# Substitutions in a minibinder against a GMP phosphodiesterase delta subunit domain

The target is a GMP phosphodiesterase delta subunit domain-containing protein from Stramenopiles.

Target sequence: MADGEGPSIDDVLALKAPTPSFLCPLSANTYDIVFKEFEVSDYGSKRVIFRVGGDDSGAPPPDFDYGADFDEDQLRTIKYDFSTDILRLPVIATKLIFSVGDQEVRDFLMVERHYFRDRLIKSFEFSFPFCIPNTTNTWEAVYDVPPLDKDLTMDIVKSPYEVVSDSFYFVEGKLIMHNKALYRYFVPDDDEATLVATSTRDAPASGGGAGGGGGGESEGKAAEGKEEEGGGKEEEGGGKYDD

Starting minibinder: GKPKHPADNLLIVIRKIIPVRRDNGKIILVNAALDIEIKDGVLTMELKFDVPFSPSELEQARRQFPKYFLRNPNGP

In silico complex, binder last:
Amino acid sequence: MADGEGPSIDDVLALKAPTPSFLCPLSANTYDIVFKEFEVSDYGSKRVIFRVGGDDSGAPPPDFDYGADFDEDQLRTIKYDFSTDILRLPVIATKLIFSVGDQEVRDFLMVERHYFRDRLIKSFEFSFPFCIPNTTNTWEAVYDVPPLDKDLTMDIVKSPYEVVSDSFYFVEGKLIMHNKALYRYFVPDDDEATLVATSTRDAPASGGGAGGGGGGESEGKAAEGKEEEGGGKEEEGGGKYDD
Amino acid sequence: GKPKHPADNLLIVIRKIIPVRRDNGKIILVNAALDIEIKDGVLTMELKFDVPFSPSELEQARRQFPKYFLRNPNGP
Repeated sequence: MADGEGPSIDDVLALKAPTPSFLCPLSANTYDIVFKEFEVSDYGSKRVIFRVGGDDSGAPPPDFDYGADFDEDQLRTIKYDFSTDILRLPVIATKLIFSVGDQEVRDFLMVERHYFRDRLIKSFEFSFPFCIPNTTNTWEAVYDVPPLDKDLTMDIVKSPYEVVSDSFYFVEGKLIMHNKALYRYFVPDDDEATLVATSTRDAPASGGGAGGGGGGESEGKAAEGKEEEGGGKEEEGGGKYDD
Repeated sequence: GKPKHPADNLLIVIRKIIPVRRDNGKIILVNAALDIEIKDGVLTMELKFDVPFSPSELEQARRQFPKYFLRNPNGP
């Protein structure tokens, strides 16, 4: 499948289900790309839903000895639990702040795909033609969240952690980072009746997957700049800035 | 009164496993959870771990988990 150098962009765009394993090691990130902050907000109200990150966000100490039992894949996996009210947000905005190391980064592409089992429910692409070395960059993205079929929505709610996102990051067409997120949607104890009403209208997981996507760590980052059809998503695109 | 917006009342948990070096040098894997509650538009957060820590261990663990925010963005 991979041609010895990992999957191509077209390979990941053809995937019909989440990958069973990570397609590159952590060491593939030879550009020292670090995700600093990830913010998800409701576009219509401008309310921040959550914001995670900071200067050292997600990075283990440099002298950390992981030992034989440590599984790198755990660093690149995150779980999100969302109350079902999140499925009623029609437009999600995301903002990702990331830094690059001392090498220039060309044709930086993020592909984010969200699945329920073997069904693709969302696909986003974001591209950054060029990142200047030693800069910090901001991605901003706005995603419409179309309502999903009511029966699909109910199935998703009944199936904790079976909505899975894969976020793939490419530089010059070579895969350098791969993150996964798993999603659970739950009804708060006092909202049983609300769940039924929600499932008649709202879309599950779509922007929520993005909104739930971890940011820029090895976990399912939502990184987005421009919204093409079903490409990668999340993360703000922007440019470099030093504010 | 006011119309209720879906973003005014949300519960979110962000869960991640992080490695932590104990004071005795042993490395353990810890489940971390950031509980986020938006109630009537007011956002609060609490970062929790499934093991107790000394003060130095806690600081190490907090630095490894993505910081939950730089400040509350939705007001007081």

All structures and binding outcomes described here are computed predictions, not measurements.

1. What does R21W do? The binder's Arg21, on its first strand, hydrogen-bonds to the backbone of target Asp63. With tryptophan there, the design ranks far worse, so the starting sequence stays. The variant cannot be placed reliably on the target. A bulky, rigid ring may be a poor substitute for arginine's flexible reach.

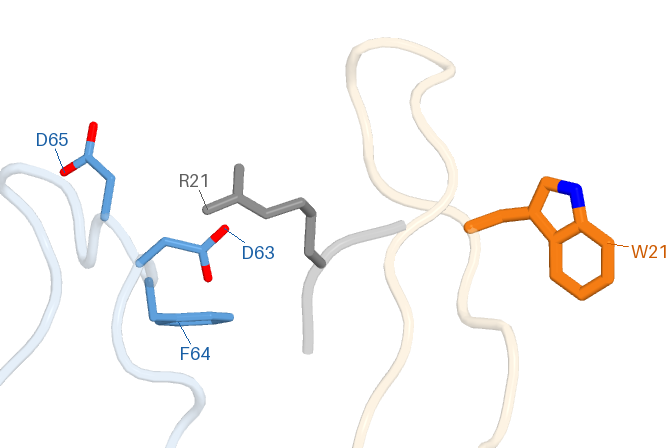
R21W laid onto the earlier pose, with the old side chain gray, the new one orange, and target Asp63, Phe64 and Asp65 blue. Dashes in these pictures mark polar contacts in a single prediction; the text counts only contacts that most of the models share.

2. How does R15Y fare on the same strand? Binder Arg15 pairs its backbone with target Lys79, rests against that residue and forms a salt bridge with target Asp81. The variant ranks far better and becomes the best design so far. Tyr15 keeps the backbone pairing, lies against both residues and hydrogen-bonds to Asp81. The binder also shifts, losing contacts with target Val48, Val52 and Gly53 while its Lys16 gains hydrogen bonds. A neutral ring probably sits beside the positive Lys79 more comfortably than arginine does.

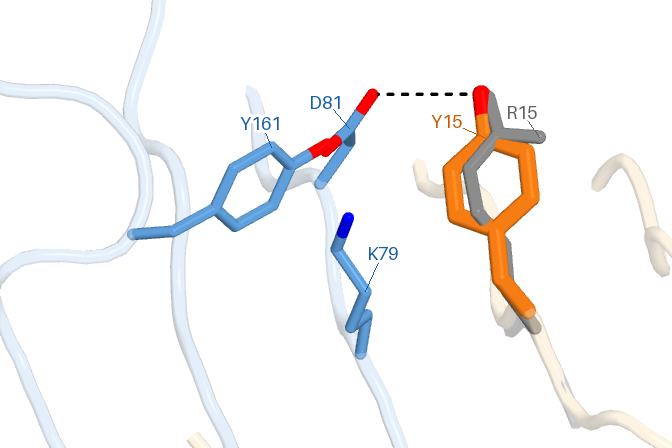
R15Y with target Lys79, Asp81 and Tyr161.

3. What happens next door with K16A? Binder Lys16 now hydrogen-bonds to the backbone of target Gln74, Leu75 and Thr77. The substitution is predicted to be harmless, but brings no gain and is not kept. Ala16 only grazes target Ile78, and binder Ile17 picks up target Leu75. The lysine's bonds apparently contribute little, so they are unlikely to explain the previous step.

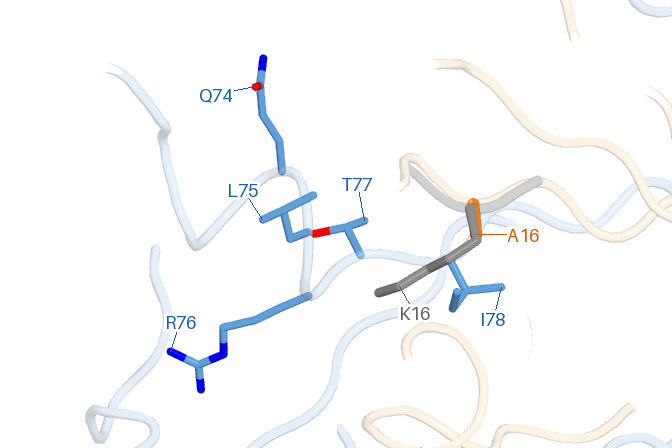
K16A beside the target stretch from Gln74 to Ile78.

4. What comes of pairing L10F with I14E? On the first strand, binder Leu10 nestles against target Ile49, Asp85 and Ile86, and binder Ile14 against target Phe50, Ile78 and Tyr80. The pair ranks far worse and is dropped. No dependable complex emerges. Glutamate may bury a charge among nonpolar groups, and phenylalanine may crowd its site, but this step cannot separate the two effects.

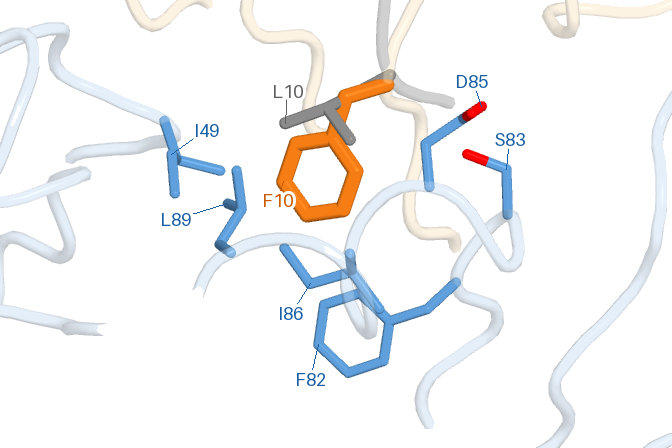
L10F laid onto the earlier pose, near target Ile49, Phe82, Asp85 and Ile86.

5. How does the binder's opening loop respond to D8Y? Its Asp8 forms a salt bridge with target Arg47. Tyrosine is predicted to be very harmful, and aspartate stays. The binder moves, with Tyr8 touching target Leu89, while binder Pro6 leaves target Arg88 and Leu89 and binder Ala7 leaves target Asp42. The charge pair likely holds this loop in position.

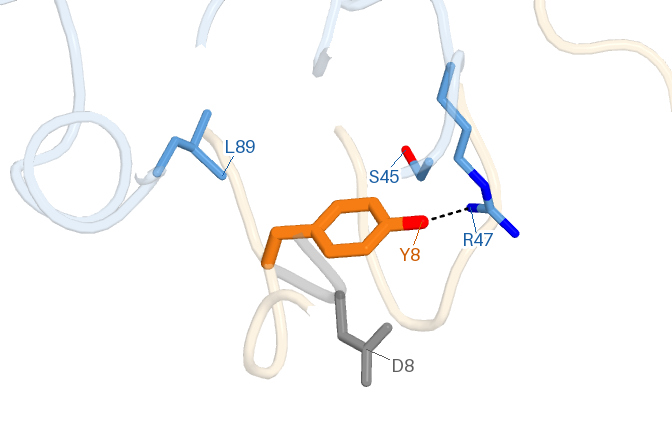
D8Y with target Ser45, Arg47 and Leu89, the old binder laid onto the new pose.

6. What about L34V together with N72K? Binder Leu34, on the second strand, only brushes target Val52. Asn72, in the binder's helix, hydrogen-bonds to the backbone of target Arg76 and Lys180 and contacts Arg76, Ile78 and Asn179. This variant ranks worse and is set aside. Neither new residue keeps a lasting contact, and the binder shifts. Lysine may be unwelcome near those positive target residues, though the valine could also be responsible.

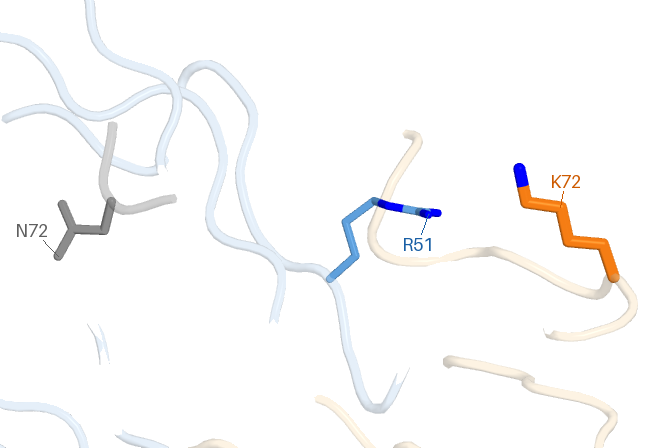
N72K with target Arg51, the old binder laid onto the new pose.

7. What is the effect of G75F in the binder's tail? Gly75 hydrogen-bonds through its backbone to target Tyr183. The design ranks about the same, so glycine remains. Phe75 reaches target Phe38, Thr94, Met110, Glu112, Phe126 and Tyr143, and its backbone now bonds to Glu112 and His114. There seems to be room for a ring, but the contacts do not explain why filling it brings no benefit.

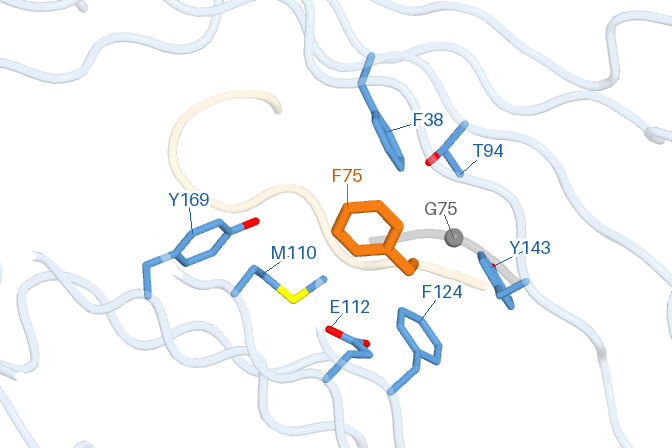
G75F among target Phe38, Thr94, Met110, Glu112 and Tyr143.

8. Where do Y15K and L70A lead? Binder Tyr15 lies along target Lys79 and Asp81, while Leu70 in the binder's helix covers target Phe35, Lys36, Glu37 and Phe38. Together they are predicted to be very harmful, and neither is kept. The binding arrangement becomes uncertain. Lysine returns a positive charge to the vicinity of Lys79 and alanine removes nonpolar surface, so either could account for the loss.

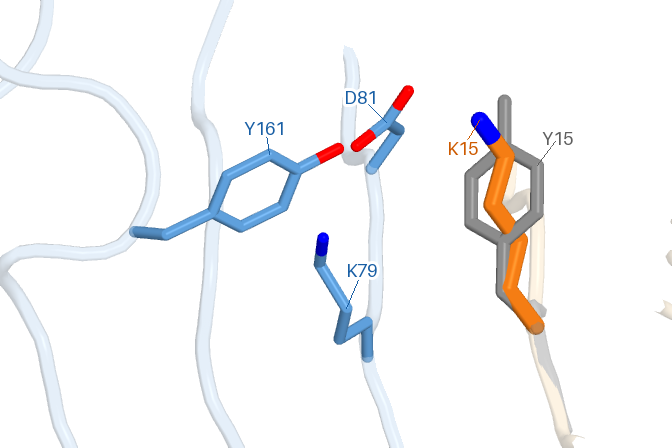
Y15K laid onto the earlier pose, with target Lys79, Asp81 and Tyr161.

9. How does L34F do on its own? Binder Leu34 has just a glancing contact with target Val52. Phenylalanine ranks worse, and leucine is retained. The ring finds no stable partner on the target, and the binder shifts, losing hydrogen bonds to target Gln74, Thr77 and Tyr66. The same bonds vanish in step 6, which suggests that position 34 acts indirectly, perhaps through the binder's own fold.

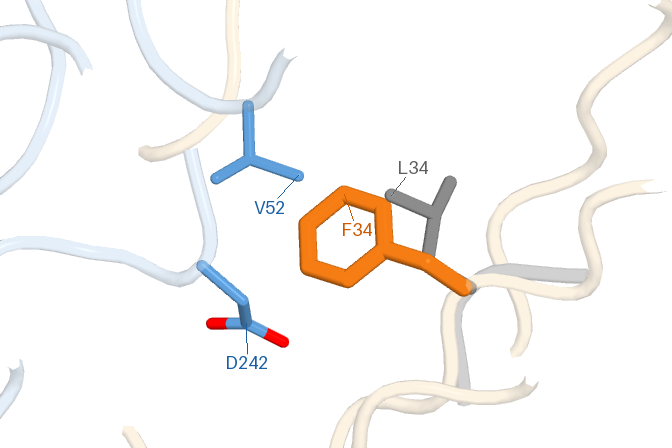
L34F with target Val52 and Asp242.

10. What does F69L change in the helix? Binder Phe69 sits against target Phe38, Val52 and Ile78. The swap is predicted to be harmless, leaving the best design so far unchanged. Leu69 holds on to Val52 and Ile78 but no longer reaches Phe38, and binder Leu70 adds a contact with Val52. This patch appears to accept a nonpolar side chain with or without a ring.

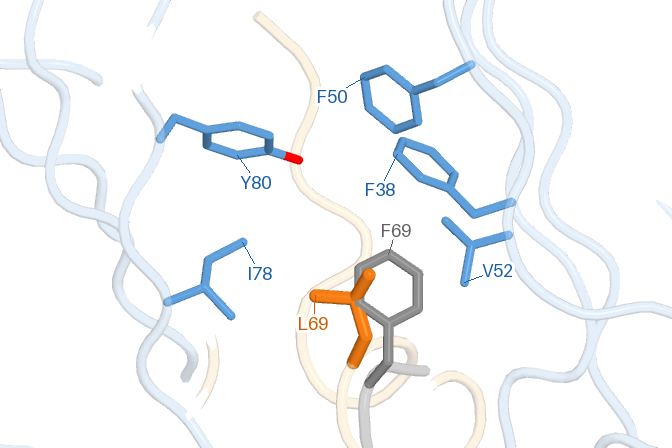
F69L among target Phe38, Phe50, Val52, Ile78 and Tyr80.

11. What follows from L10I plus P19L? Both lie on the binder's first strand, where Leu10 meets target Ile49, Asp85 and Ile86, and Pro19 meets target Tyr66 and Phe70. The combination ranks far worse and is discarded. There is no trustworthy structure to inspect. Both positions stay nonpolar, so shape is a plausible cause, whether through isoleucine's branching near the backbone or the loss of proline's rigidity.

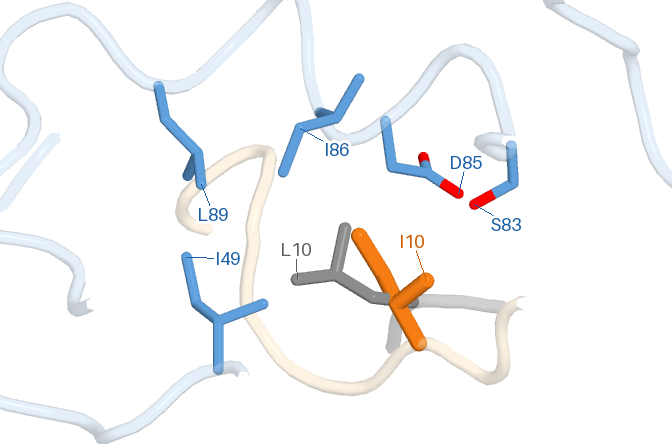
L10I laid onto the earlier pose, near target Ile49, Asp85 and Ile86.

12. How does the tail take P73M and N74V? Binder Pro73 touches target Phe35, Phe38 and Leu96. Binder Asn74 hydrogen-bonds to target Ser167, contacts Ala181 and bonds through its backbone to Tyr80. The pair is predicted to be helpful and gives the new best design so far. Met73 keeps proline's partners and adds a backbone hydrogen bond to target Asn179. Val74 keeps the Tyr80 bond and fits against target Glu112, Ser167, Asn179, Lys180 and Ala181. A freer backbone and a snugger fit may both help, though neither substitution is tested alone.

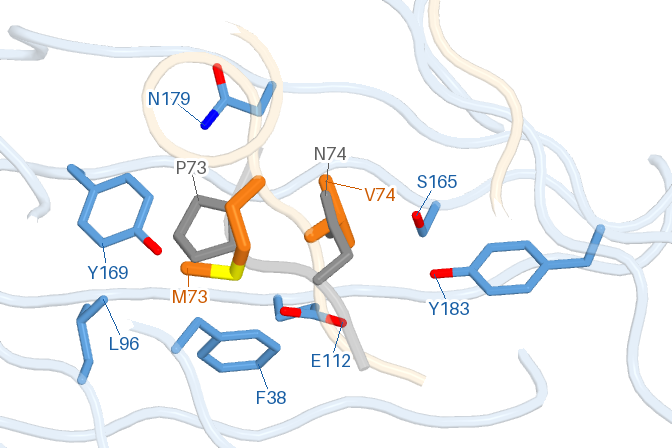
P73M and N74V with target Phe38, Leu96, Glu112 and Asn179.

13. What does V20R do to the first strand? Binder Val20 makes only faint contact with target Phe64. Arginine is predicted to be very harmful, so valine stays. The variant has no convincing placement, and so slight a contact does not explain the drop. Valine favors strands, and it may be supporting the binder's own structure here.

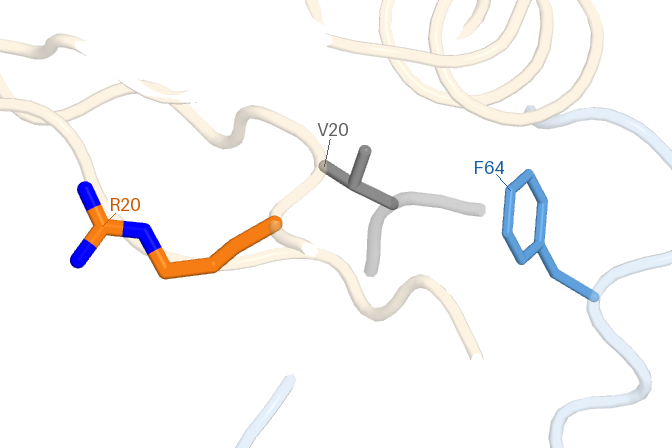
V20R laid onto the earlier pose, beside target Phe64.

14. How do L11E and I36V turn out? Binder Leu11 pairs its backbone with target Ser83 and touches Phe186, while Ile36 on the binder's second strand leans on target Phe50. The result ranks about level and is not carried forward. Glu11 and Val36 preserve all of those contacts. Position 11 probably works mainly through its backbone, and valine seems large enough to reach Phe50.

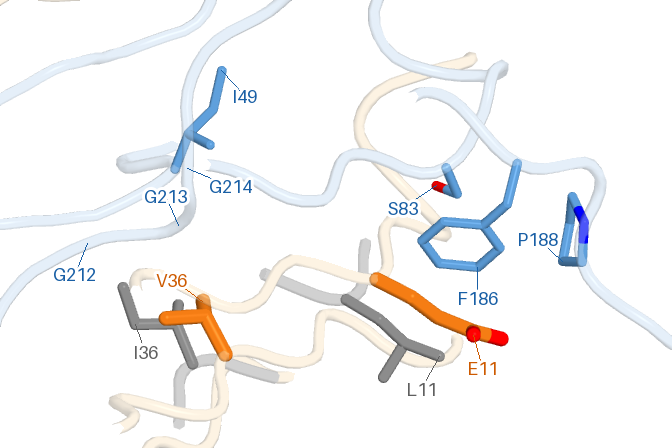
L11E and I36V with target Ile49, Ser83, Phe186 and Pro188.

15. What happens with Y15F? Binder Tyr15 pairs with the backbone of target Lys79, lies against Lys79 and Asp81, and hydrogen-bonds to the latter. Removing its hydroxyl is predicted to be harmless, though tyrosine is retained. Phe15 loses the bond to Asp81 and keeps the rest. This suggests that the gain in step 2 owes more to the uncharged ring than to that hydrogen bond.

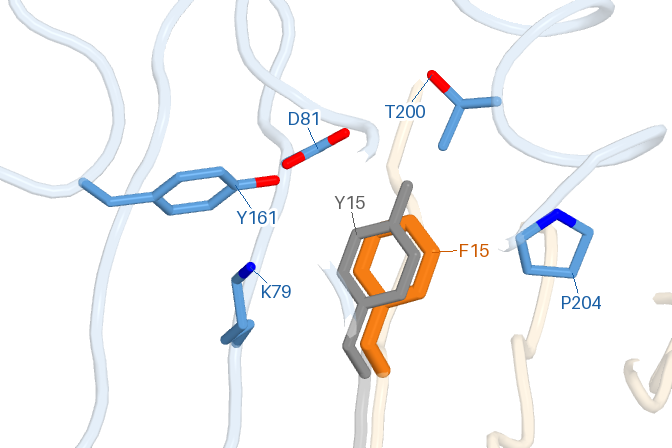
Y15F with target Lys79, Asp81 and Tyr161.

16. What does L10E do by itself? Binder Leu10 still rests among target Ile49, Asp85 and Ile86. Glutamate ranks far worse and is rejected. No reliable binding mode is found, plausibly because a negative charge suits neither the oily isoleucines nor the negative Asp85. Position 10 therefore matters in its own right, although that does not prove it causes the losses in steps 4 and 11.

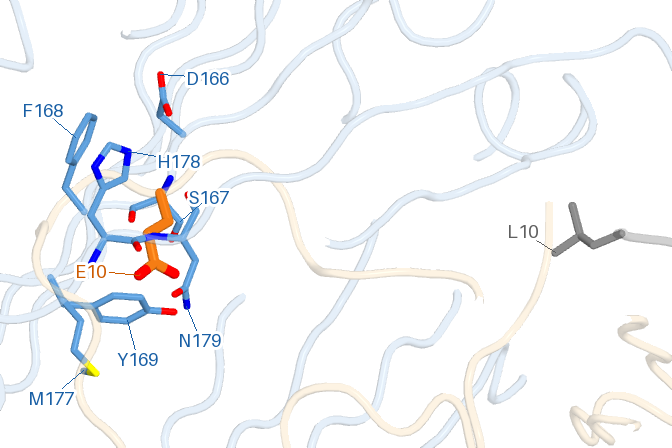
L10E laid onto the earlier pose, with target Asp166, Ser167, Phe168, Tyr169 and Asn179 drawn.

17. What is the result of K16L with P66V? Binder Lys16 hydrogen-bonds to the backbone of target Leu75 and touches Ile78, while Pro66 in the binder's helix skims target Val52, Gly53 and Ser57. The variant ranks about the same and is not adopted. Leu16 keeps the Ile78 contact without the hydrogen bond, and Val66 settles against Val52. As in step 3, the lysine appears dispensable.

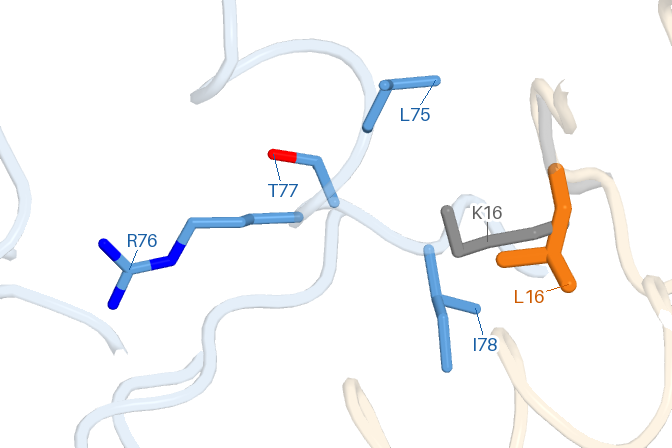
K16L with target Leu75, Arg76, Thr77 and Ile78.

The best design overall comes from step 12. It carries R15Y, P73M and N74V, and ranks far better than the start.

Final minibinder: GKPKHPADNLLIVIYKIIPVRRDNGKIILVNAALDIEIKDGVLTMELKFDVPFSPSELEQARRQFPKYFLRNMVGP

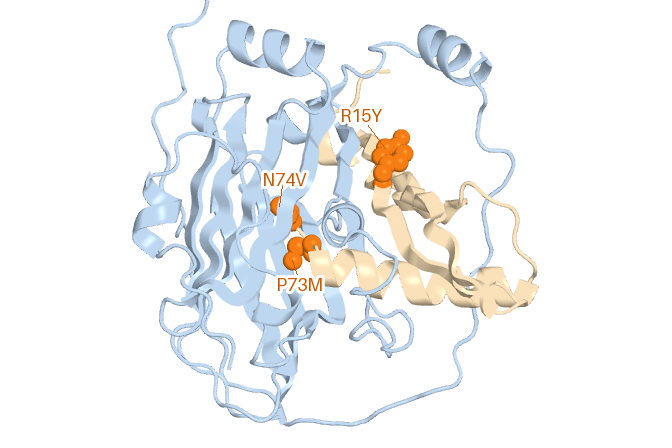
The whole final complex, with the target pale blue, the binder pale orange and the side chains that differ from the start as orange spheres.

What does this target want from a binder? The predictions favor a strand whose positions 11, 13 and 15 pair with the backbone of target Ser83, Asp81 and Lys79. Binder position 15 does well with an aromatic ring, either tyrosine or phenylalanine. Nearby, the favored design keeps Asp8 opposite target Arg47, Leu10 against target Ile49 and Ile86, and Ile14 against target Phe50 and Tyr80, although Ile14 is never changed alone.

The binder's helix and tail supply another largely nonpolar surface. Phenylalanine or leucine at position 69 covers target Val52 and Ile78, and binder Leu70 lies over target Phe35 and Phe38. Methionine and valine at binder positions 73 and 74 are favored as a pair, with backbone hydrogen bonds to target Asn179 and Tyr80. Binder positions 11, 16, 36, 66 and 75 tolerate the substitutions tried without benefiting from them.

The predictions argue against a negative charge at binder position 10, a positive one at 15, and trading the Asp8 salt bridge for a ring. They also disfavor arginine at 20, tryptophan at 21 and phenylalanine at 34, even though the original binder residues there make little contact with the target.